# Fitting a helical minibinder to a CRISPR-associated protein

How can a small protein cover exposed aromatic rings while accommodating the polar and charged groups around them? Rings gain from being shielded from water, but a polar group that loses its water needs another partner. This site on a CRISPR-associated protein from Campylobacterota poses that problem to a 69-residue, three-helix minibinder.

Target sequence: MKAFLLFSHKLSQEQQQDLKLHYSVSEFVSLPKELQILWSQVPSQLESLKDYLNPIKEFIENNAAKNDIALISGDFGATFHMVNFCQNLGLLCVYATTKRDSFESMNEKGELVKTSTFKHVRFREYEK

Starting binder: SARERAAREIEERIDEAEEYIERHNGRLSRSQKEAVASAVNELIYALGFLPPYLEDRYDRLMDFLREPN

In silico complex, binder last:
Amino acid sequence: MKAFLLFSHKLSQEQQQDLKLHYSVSEFVSLPKELQILWSQVPSQLESLKDYLNPIKEFIENNAAKNDIALISGDFGATFHMVNFCQNLGLLCVYATTKRDSFESMNEKGELVKTSTFKHVRFREYEK
Amino acid sequence: SARERAAREIEERIDEAEEYIERHNGRLSRSQKEAVASAVNELIYALGFLPPYLEDRYDRLMDFLREPN
């Protein structure tokens, strides 16, 4: 199965292995450069994202097969729009979950600062 | 620098989350709260750190997103 990456950063090795193991992913498909810019830089002034997202929808429609995976994370409006679209195409839409651990430490000036680390847990399916 | 750009990117995502919550008058479904939290947390995971100056805003955001409606 292919995993279409509607995402603005590289997957970690752990995340790649999770998709390969639990979702039978054999190929990761990134957006072409022009479409990646659209996904990563959604204009805040648009009243509607319908026409803005059309080139991305066409790319998915032309390259995806039923039961392929879509990893979708980004602008909240764009995310919900594309989840609906990809689910209607028969794709399995997922997002990553993480665990946060926090601790205090001392900086070079002797000040207490809060530091957090984040670890990958799993992918979870968007509900219909 | 790359770290400064990453910090701004995380801050922008937190800004977006706060604006989204405000636009809905703080009334988000459980599914919406999970999606918003995931988008913030995934970005921080991908970039590898949470800037210390954002820790308090992050805590308040996550406290809200974990509250029952």

The structures and binding effects described here may be reasonable, but all are computed rather than measured. Each round applies mutations to the current lead, the best binder so far, which is replaced only when a variant outranks it.

## Round 1: S38F and L50F

Problem: What do phenylalanines at position 38 in helix 2 and position 50 in the following loop do?

Solution: The variant ranks lower than the start. F38 still touches target Y95 but loses serine's hydrogen bond to the target A96 backbone. F50, like leucine, rests against target F118.

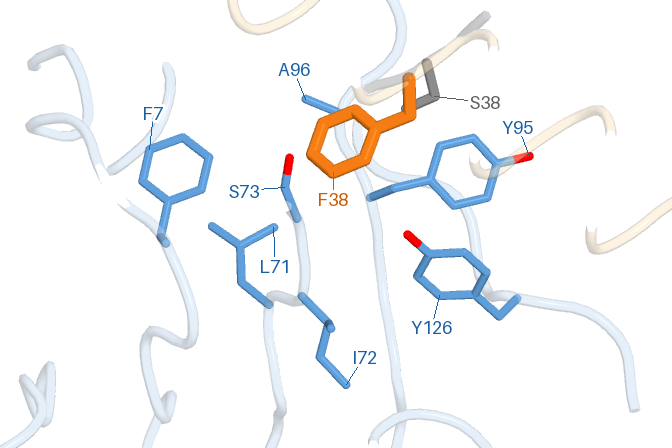
S38F near target Y95 and A96, with the old side chain gray, the new one orange and target residues blue. Each close-up shows one of several predicted models, with close polar atoms joined by dashes; the discussion ignores those that don't recur across predictions.

## Round 2: E55D and Y58E

Problem: What follows from shortening one acid in helix 3 and introducing another?

Solution: The pair is predicted to impair binding severely, and no reliable placement emerges. In the current lead, E55 forms a salt bridge with target R100 and hydrogen bonds with target S116, while Y58 lies against target R100 and F118. Losing reach, ring surface or both probably undoes this arrangement.

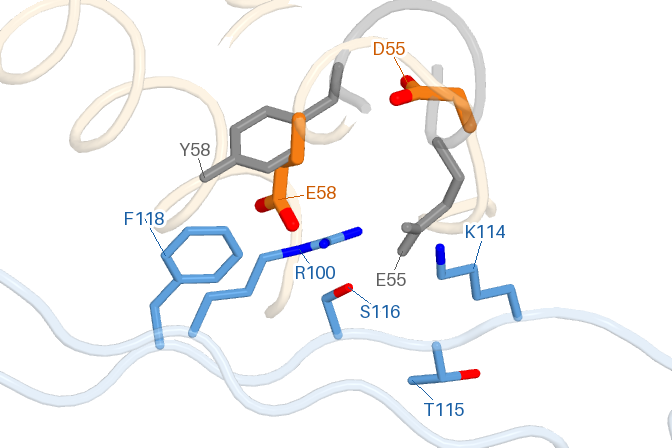
E55D and Y58E laid onto the earlier pose, near target R100, S116 and F118.

## Round 3: I44L and Y45A

Problem: How does helix 2 fare with an isomer at 44 and no ring at 45?

Solution: It is inferior by the score, and its pose is uncertain. I44 normally meets target F118, while Y45 hydrogen-bonds to target S12 and contacts target Q15, T98 and F118 through H120. Either mutation could be responsible.

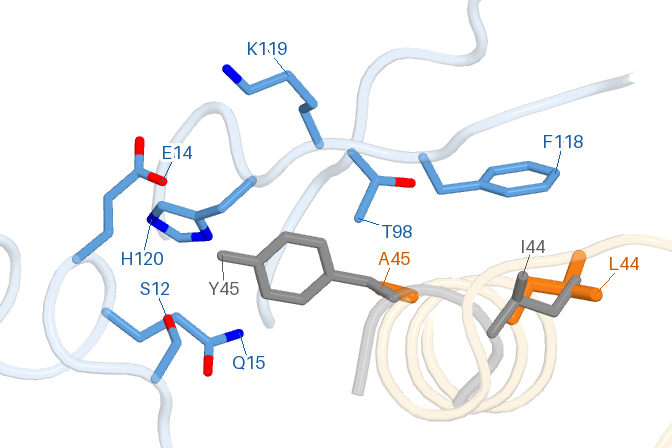
Y45A and I44L near target S12, T98 and F118.

## Round 4: R13I and Y20F

Problem: Does a more hydrophobic helix 1 change anything?

Solution: The ranking hardly moves, so the start stays. F20 keeps tyrosine's contacts with target F76 and F80. I13 only grazes target F76, giving up arginine's packing there and on target G74 without evident net cost.

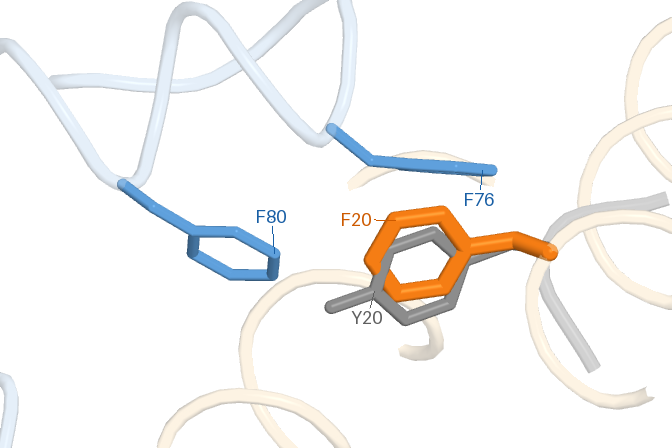
Y20F beside target F76 and F80.

## Round 5: R13K and S38A

Problem: What if helix 1 swaps one base for another while helix 2 loses a hydroxyl?

Solution: The pair is predicted to boost binding greatly and becomes the current lead. K13 keeps contact with target F76 and adds a hydrogen bond to the target G74 backbone. A38 still meets target Y95, though serine's hydrogen bond is gone. Neither mutation can claim the credit alone.

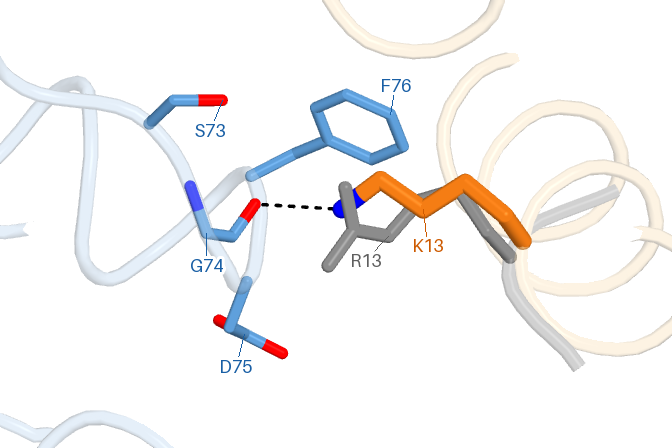
R13K beside target G74 and F76.

## Round 6: Y20L and A38I

Problem: How do branched hydrocarbons fare at positions 20 and 38?

Solution: They rank far lower. L20 keeps target F76 but loses target F80. I38 reaches target Y126 as well as Y95, yet K13 loses its hydrogen bond, suggesting that added bulk changes how the binder sits.

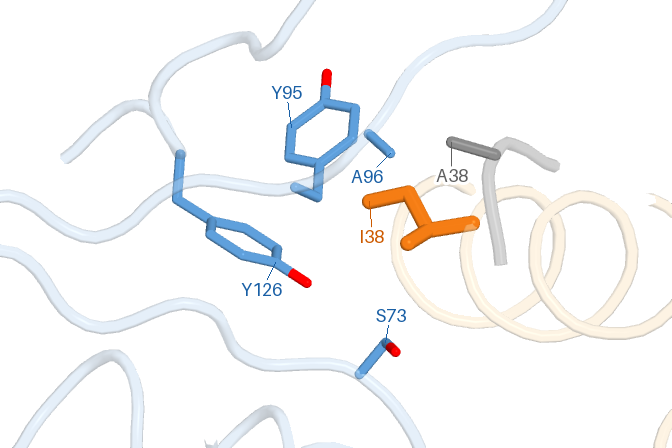
A38I near target Y95 and Y126.

## Round 7: S31A and E42R

Problem: What happens when helix 2 loses a hydroxyl at 31 and reverses a charge at 42?

Solution: The mutations are predicted to diminish binding. A31 retains contact with target E127. R42 exchanges glutamate's packing against target F7 for hydrogen bonds to target Q15 and the target K10 backbone, so new hydrogen bonds do not guarantee a gain.

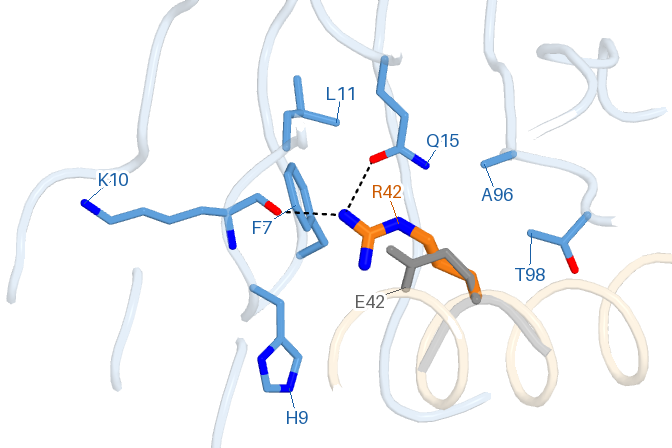
E42R near target F7, K10 and Q15.

## Round 8: A39Y and Y45D

Problem: What if helix 2 gains a tyrosine at 39 and trades another for aspartate?

Solution: The variant is far inferior by the score. Y39 extends beyond alanine's partner, target F76, to target G74 and D75, while D45 holds only target T98. The binder shifts and K13 loses its contacts, possibly through crowding at 39.

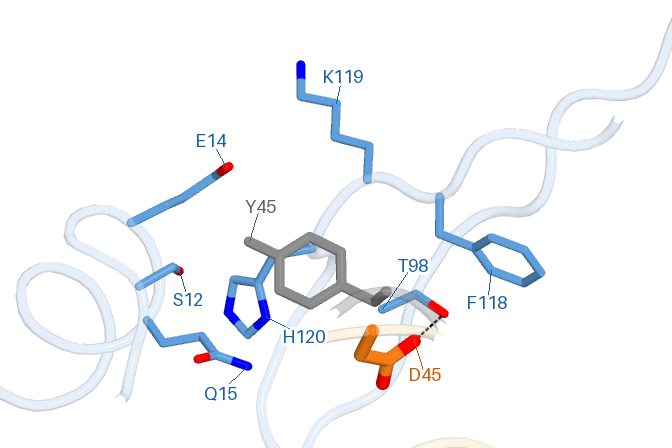
Y45D near target S12, T98 and F118.

## Round 9: Y45F and L47N

Problem: Does removing the hydroxyl at 45 matter when nearby position 47 turns polar?

Solution: Predicted binding is essentially unchanged, and neither mutation is kept. F45 preserves the ring's packing without the hydrogen bond to target S12, which therefore seems dispensable. Neither residue at 47 makes a lasting target contact.

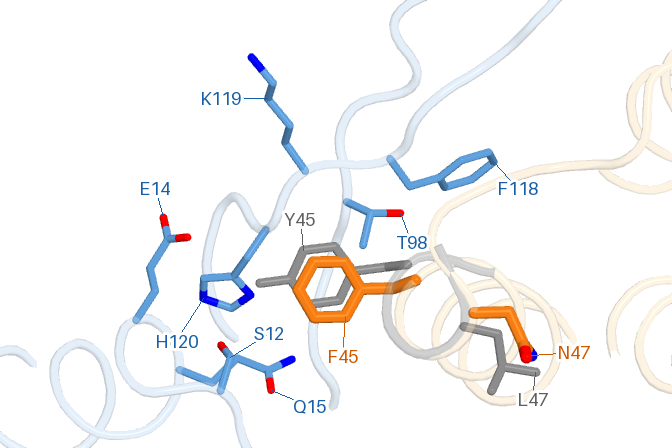
Y45F and L47N with target S12, Q15 and F118.

## Round 10: A38N and I44V

Problem: How does helix 2 take an amide at 38 and a shorter branch at 44?

Solution: The design ranks much lower. N38 still meets target Y95 and V44 still meets target F118, but K13's hydrogen bond disappears. As with isoleucine, size at 38 is a suspect, although the change at 44 may contribute.

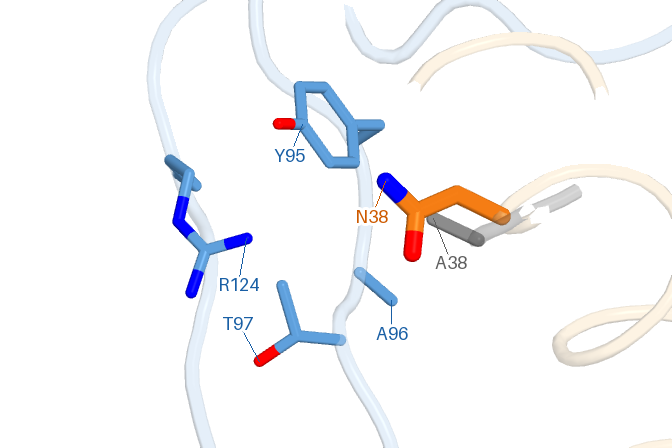
A38N near target Y95 and A96.

## Round 11: E9L and E34G

Problem: What comes of removing an acid from each of the first two helices?

Solution: This is predicted to impair binding. L9 loses glutamate's hydrogen bond to target H9, while position 34 only brushes target Y95 before and after. Glycine may also loosen the helix here.

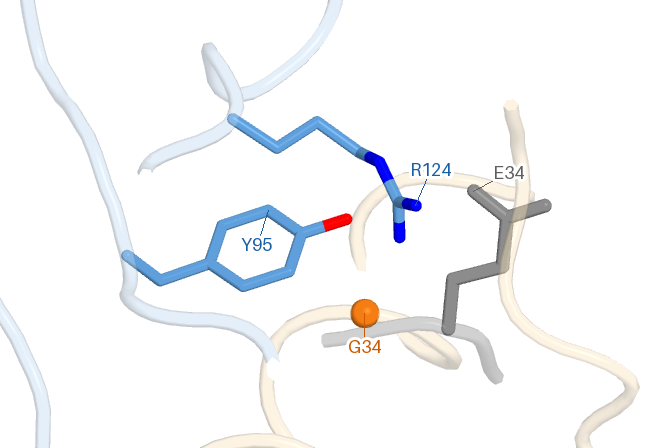
E34G near target Y95 and R124.

## Round 12: Q32V and Y45D

Problem: How does Y45D fare with a different companion in helix 2?

Solution: It roughly ties with the current lead, which stays. V32 keeps glutamine's contact with target F80. D45 retains only target T98 and F118, while binder E42 gains hydrogen bonds to target H9 and Q15, perhaps compensating. The ring appears replaceable, casting suspicion on A39Y in round 8.

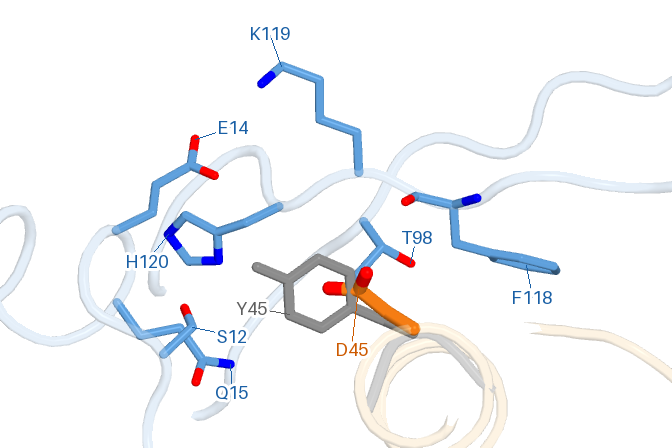
Y45D near target Q15, T98 and F118.

## Round 13: E16F and Y58W

Problem: What does extra aromatic surface in helices 1 and 3 bring?

Solution: It is predicted to diminish binding sharply. W58 keeps target F118 but loses tyrosine's contact with target R100, and F16 touches target F76 less than glutamate does. Larger side chains need not pack more closely.

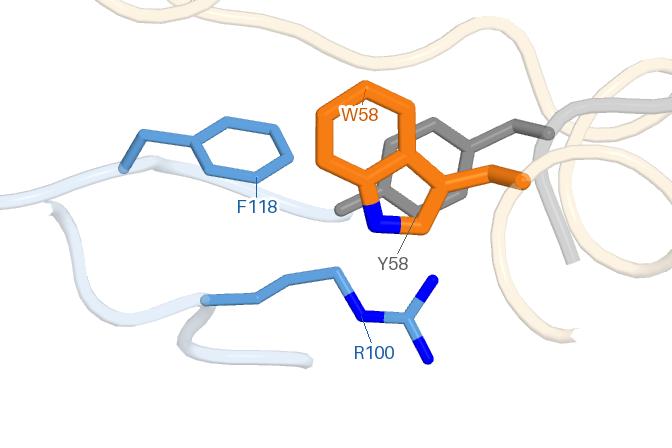
Y58W beside target R100 and F118.

## Round 14: E34F and N41H

Problem: What about rings at positions 34 and 41 of helix 2?

Solution: The variant ranks far lower. F34 turns a glancing contact into packing against target Y95, Y126 and E127, and H41 keeps target F118. Binder E9 and K13 lose their hydrogen bonds, however, so local gains may come at helix 1's expense.

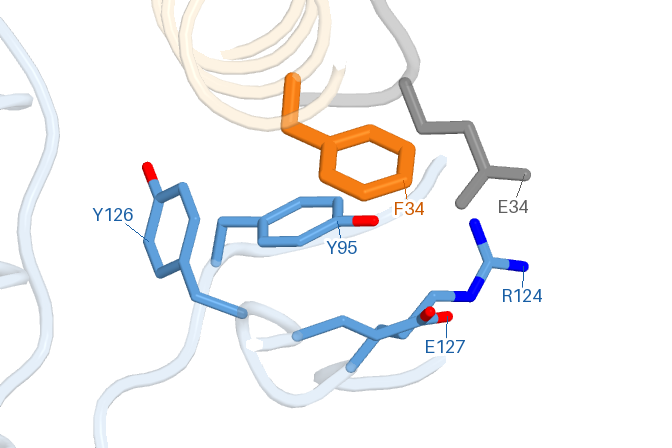
E34F near target Y95, Y126 and E127.

## Round 15: S31V and L50K

Problem: What if position 31, early in helix 2, turns hydrophobic and loop position 50 turns positive?

Solution: The variant ranks higher and becomes the current lead. V31 adds target F80 and V83 to serine's contact with target E127, plausibly burying nonpolar surface. K50 makes a backbone-to-backbone hydrogen bond with target S116 and rests on target F118, although its charge sits near the positive target R100.

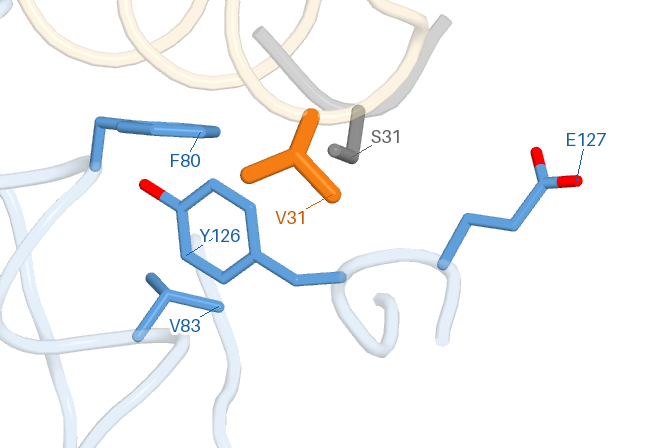
S31V near target F80, V83 and E127, with the old binder laid onto the new pose.

## Round 16: A39G and K50L

Problem: How does a mid-helix glycine fare alongside leucine's return at 50?

Solution: The pair is predicted to improve binding, and both mutations carry forward. L50 keeps the backbone bond and the contact with target F118 without placing a like charge beside target R100. G39 only skims target F76, where alanine packs, but binder V40 now reaches that ring and K13 regains its hydrogen bond. Charge relief, closer seating or both may explain the gain.

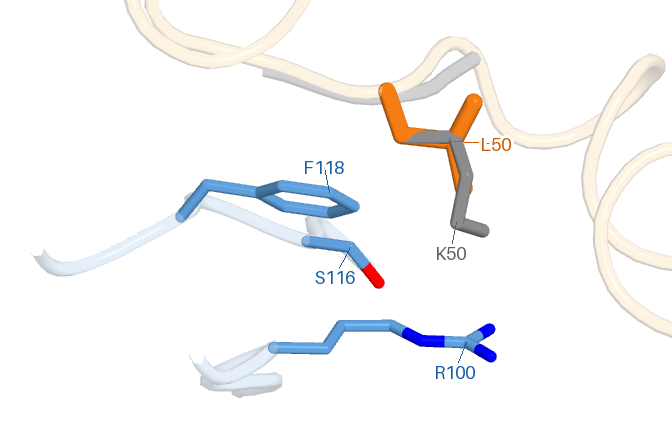
K50L near target R100, S116 and F118.

## Round 17: E34F and I44M

Problem: What does E34F do in this setting, with a flexible methionine at 44?

Solution: The result is markedly inferior by the score. F34 packs where glutamate does but cannot hydrogen-bond to target Y95 or the target E127 backbone. M44 keeps target F118, while binder N41 loses it. Both changes may cost something.

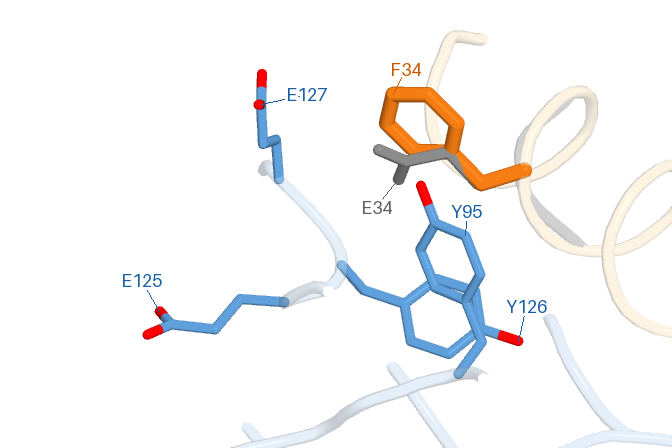
E34F beside target Y95, Y126 and E127.

## Round 18: L50F and D59T

Problem: What happens with a ring in the loop and one less acid in helix 3?

Solution: The ranking stays about level, and the current lead remains. F50 rests against target S116 and F118 without leucine's backbone bond, and T59 gives up the salt bridge to target R100. These losses are either minor or offset by new packing.

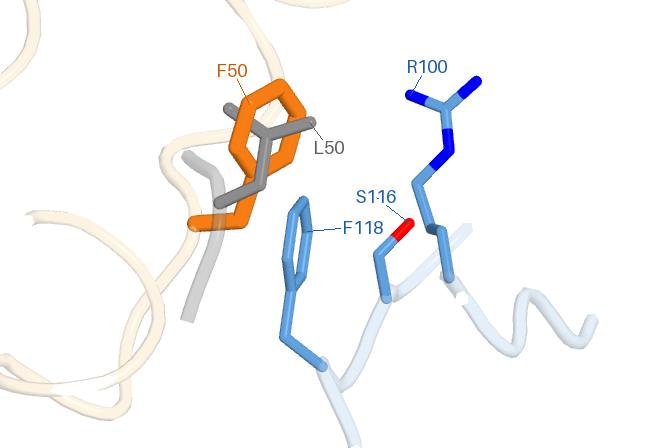
L50F near target R100, S116 and F118.

## Round 19: S29Y and A38L

Problem: How do larger side chains fare at 38 and in the loop before helix 2?

Solution: They are predicted to impair binding greatly. Y29 loses serine's faint contact with target F80. L38 still meets target Y95, but binder K13 and A17 leave target F76, again suggesting that bulk at 38 unseats helix 1.

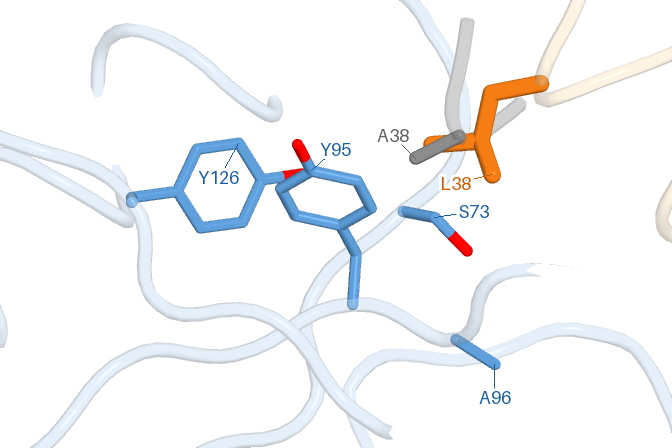
A38L near target S73, Y95 and A96.

## What the target wants

The best design overall comes from round 16 and carries R13K, S31V, S38A and A39G. It ranks far above the start, and its interface is predicted with confidence.

Final binder: SARERAAREIEEKIDEAEEYIERHNGRLSRVQKEAVAAGVNELIYALGFLPPYLEDRYDRLMDFLREPN

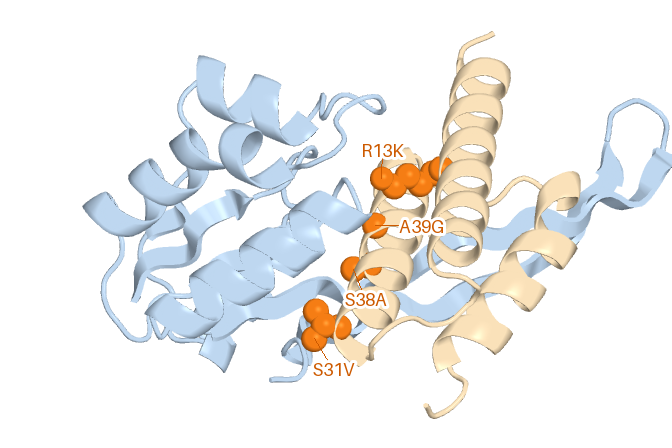
The final complex, with the target pale blue, the binder pale orange and side chains that differ from the start as orange spheres.

Because mutations come in pairs, preferences at single positions remain inferences. The predictions favor small residues in the middle of helix 2: alanine at 38 against target Y95, and glycine at 39 near target F76. Around them, they favor valine at 31 against target F80 and V83, an aromatic ring at 20 on target F76, and lysine at 13 reaching the target G74 backbone. Glutamate at 34 supplies hydrogen bonds beside target Y95.

At the other end, the predictions favor surrounding target F118 with binder I44, Y58 and an uncharged, hydrophobic residue at 50, while binder E55 pairs with target R100. Binder Y45 and D59 appear more negotiable than their contacts suggest. The changes to avoid are larger side chains at 38 or 39, phenylalanine or glycine at 34, a charge reversal at 42, and reshaping positions 44, 55 or 58.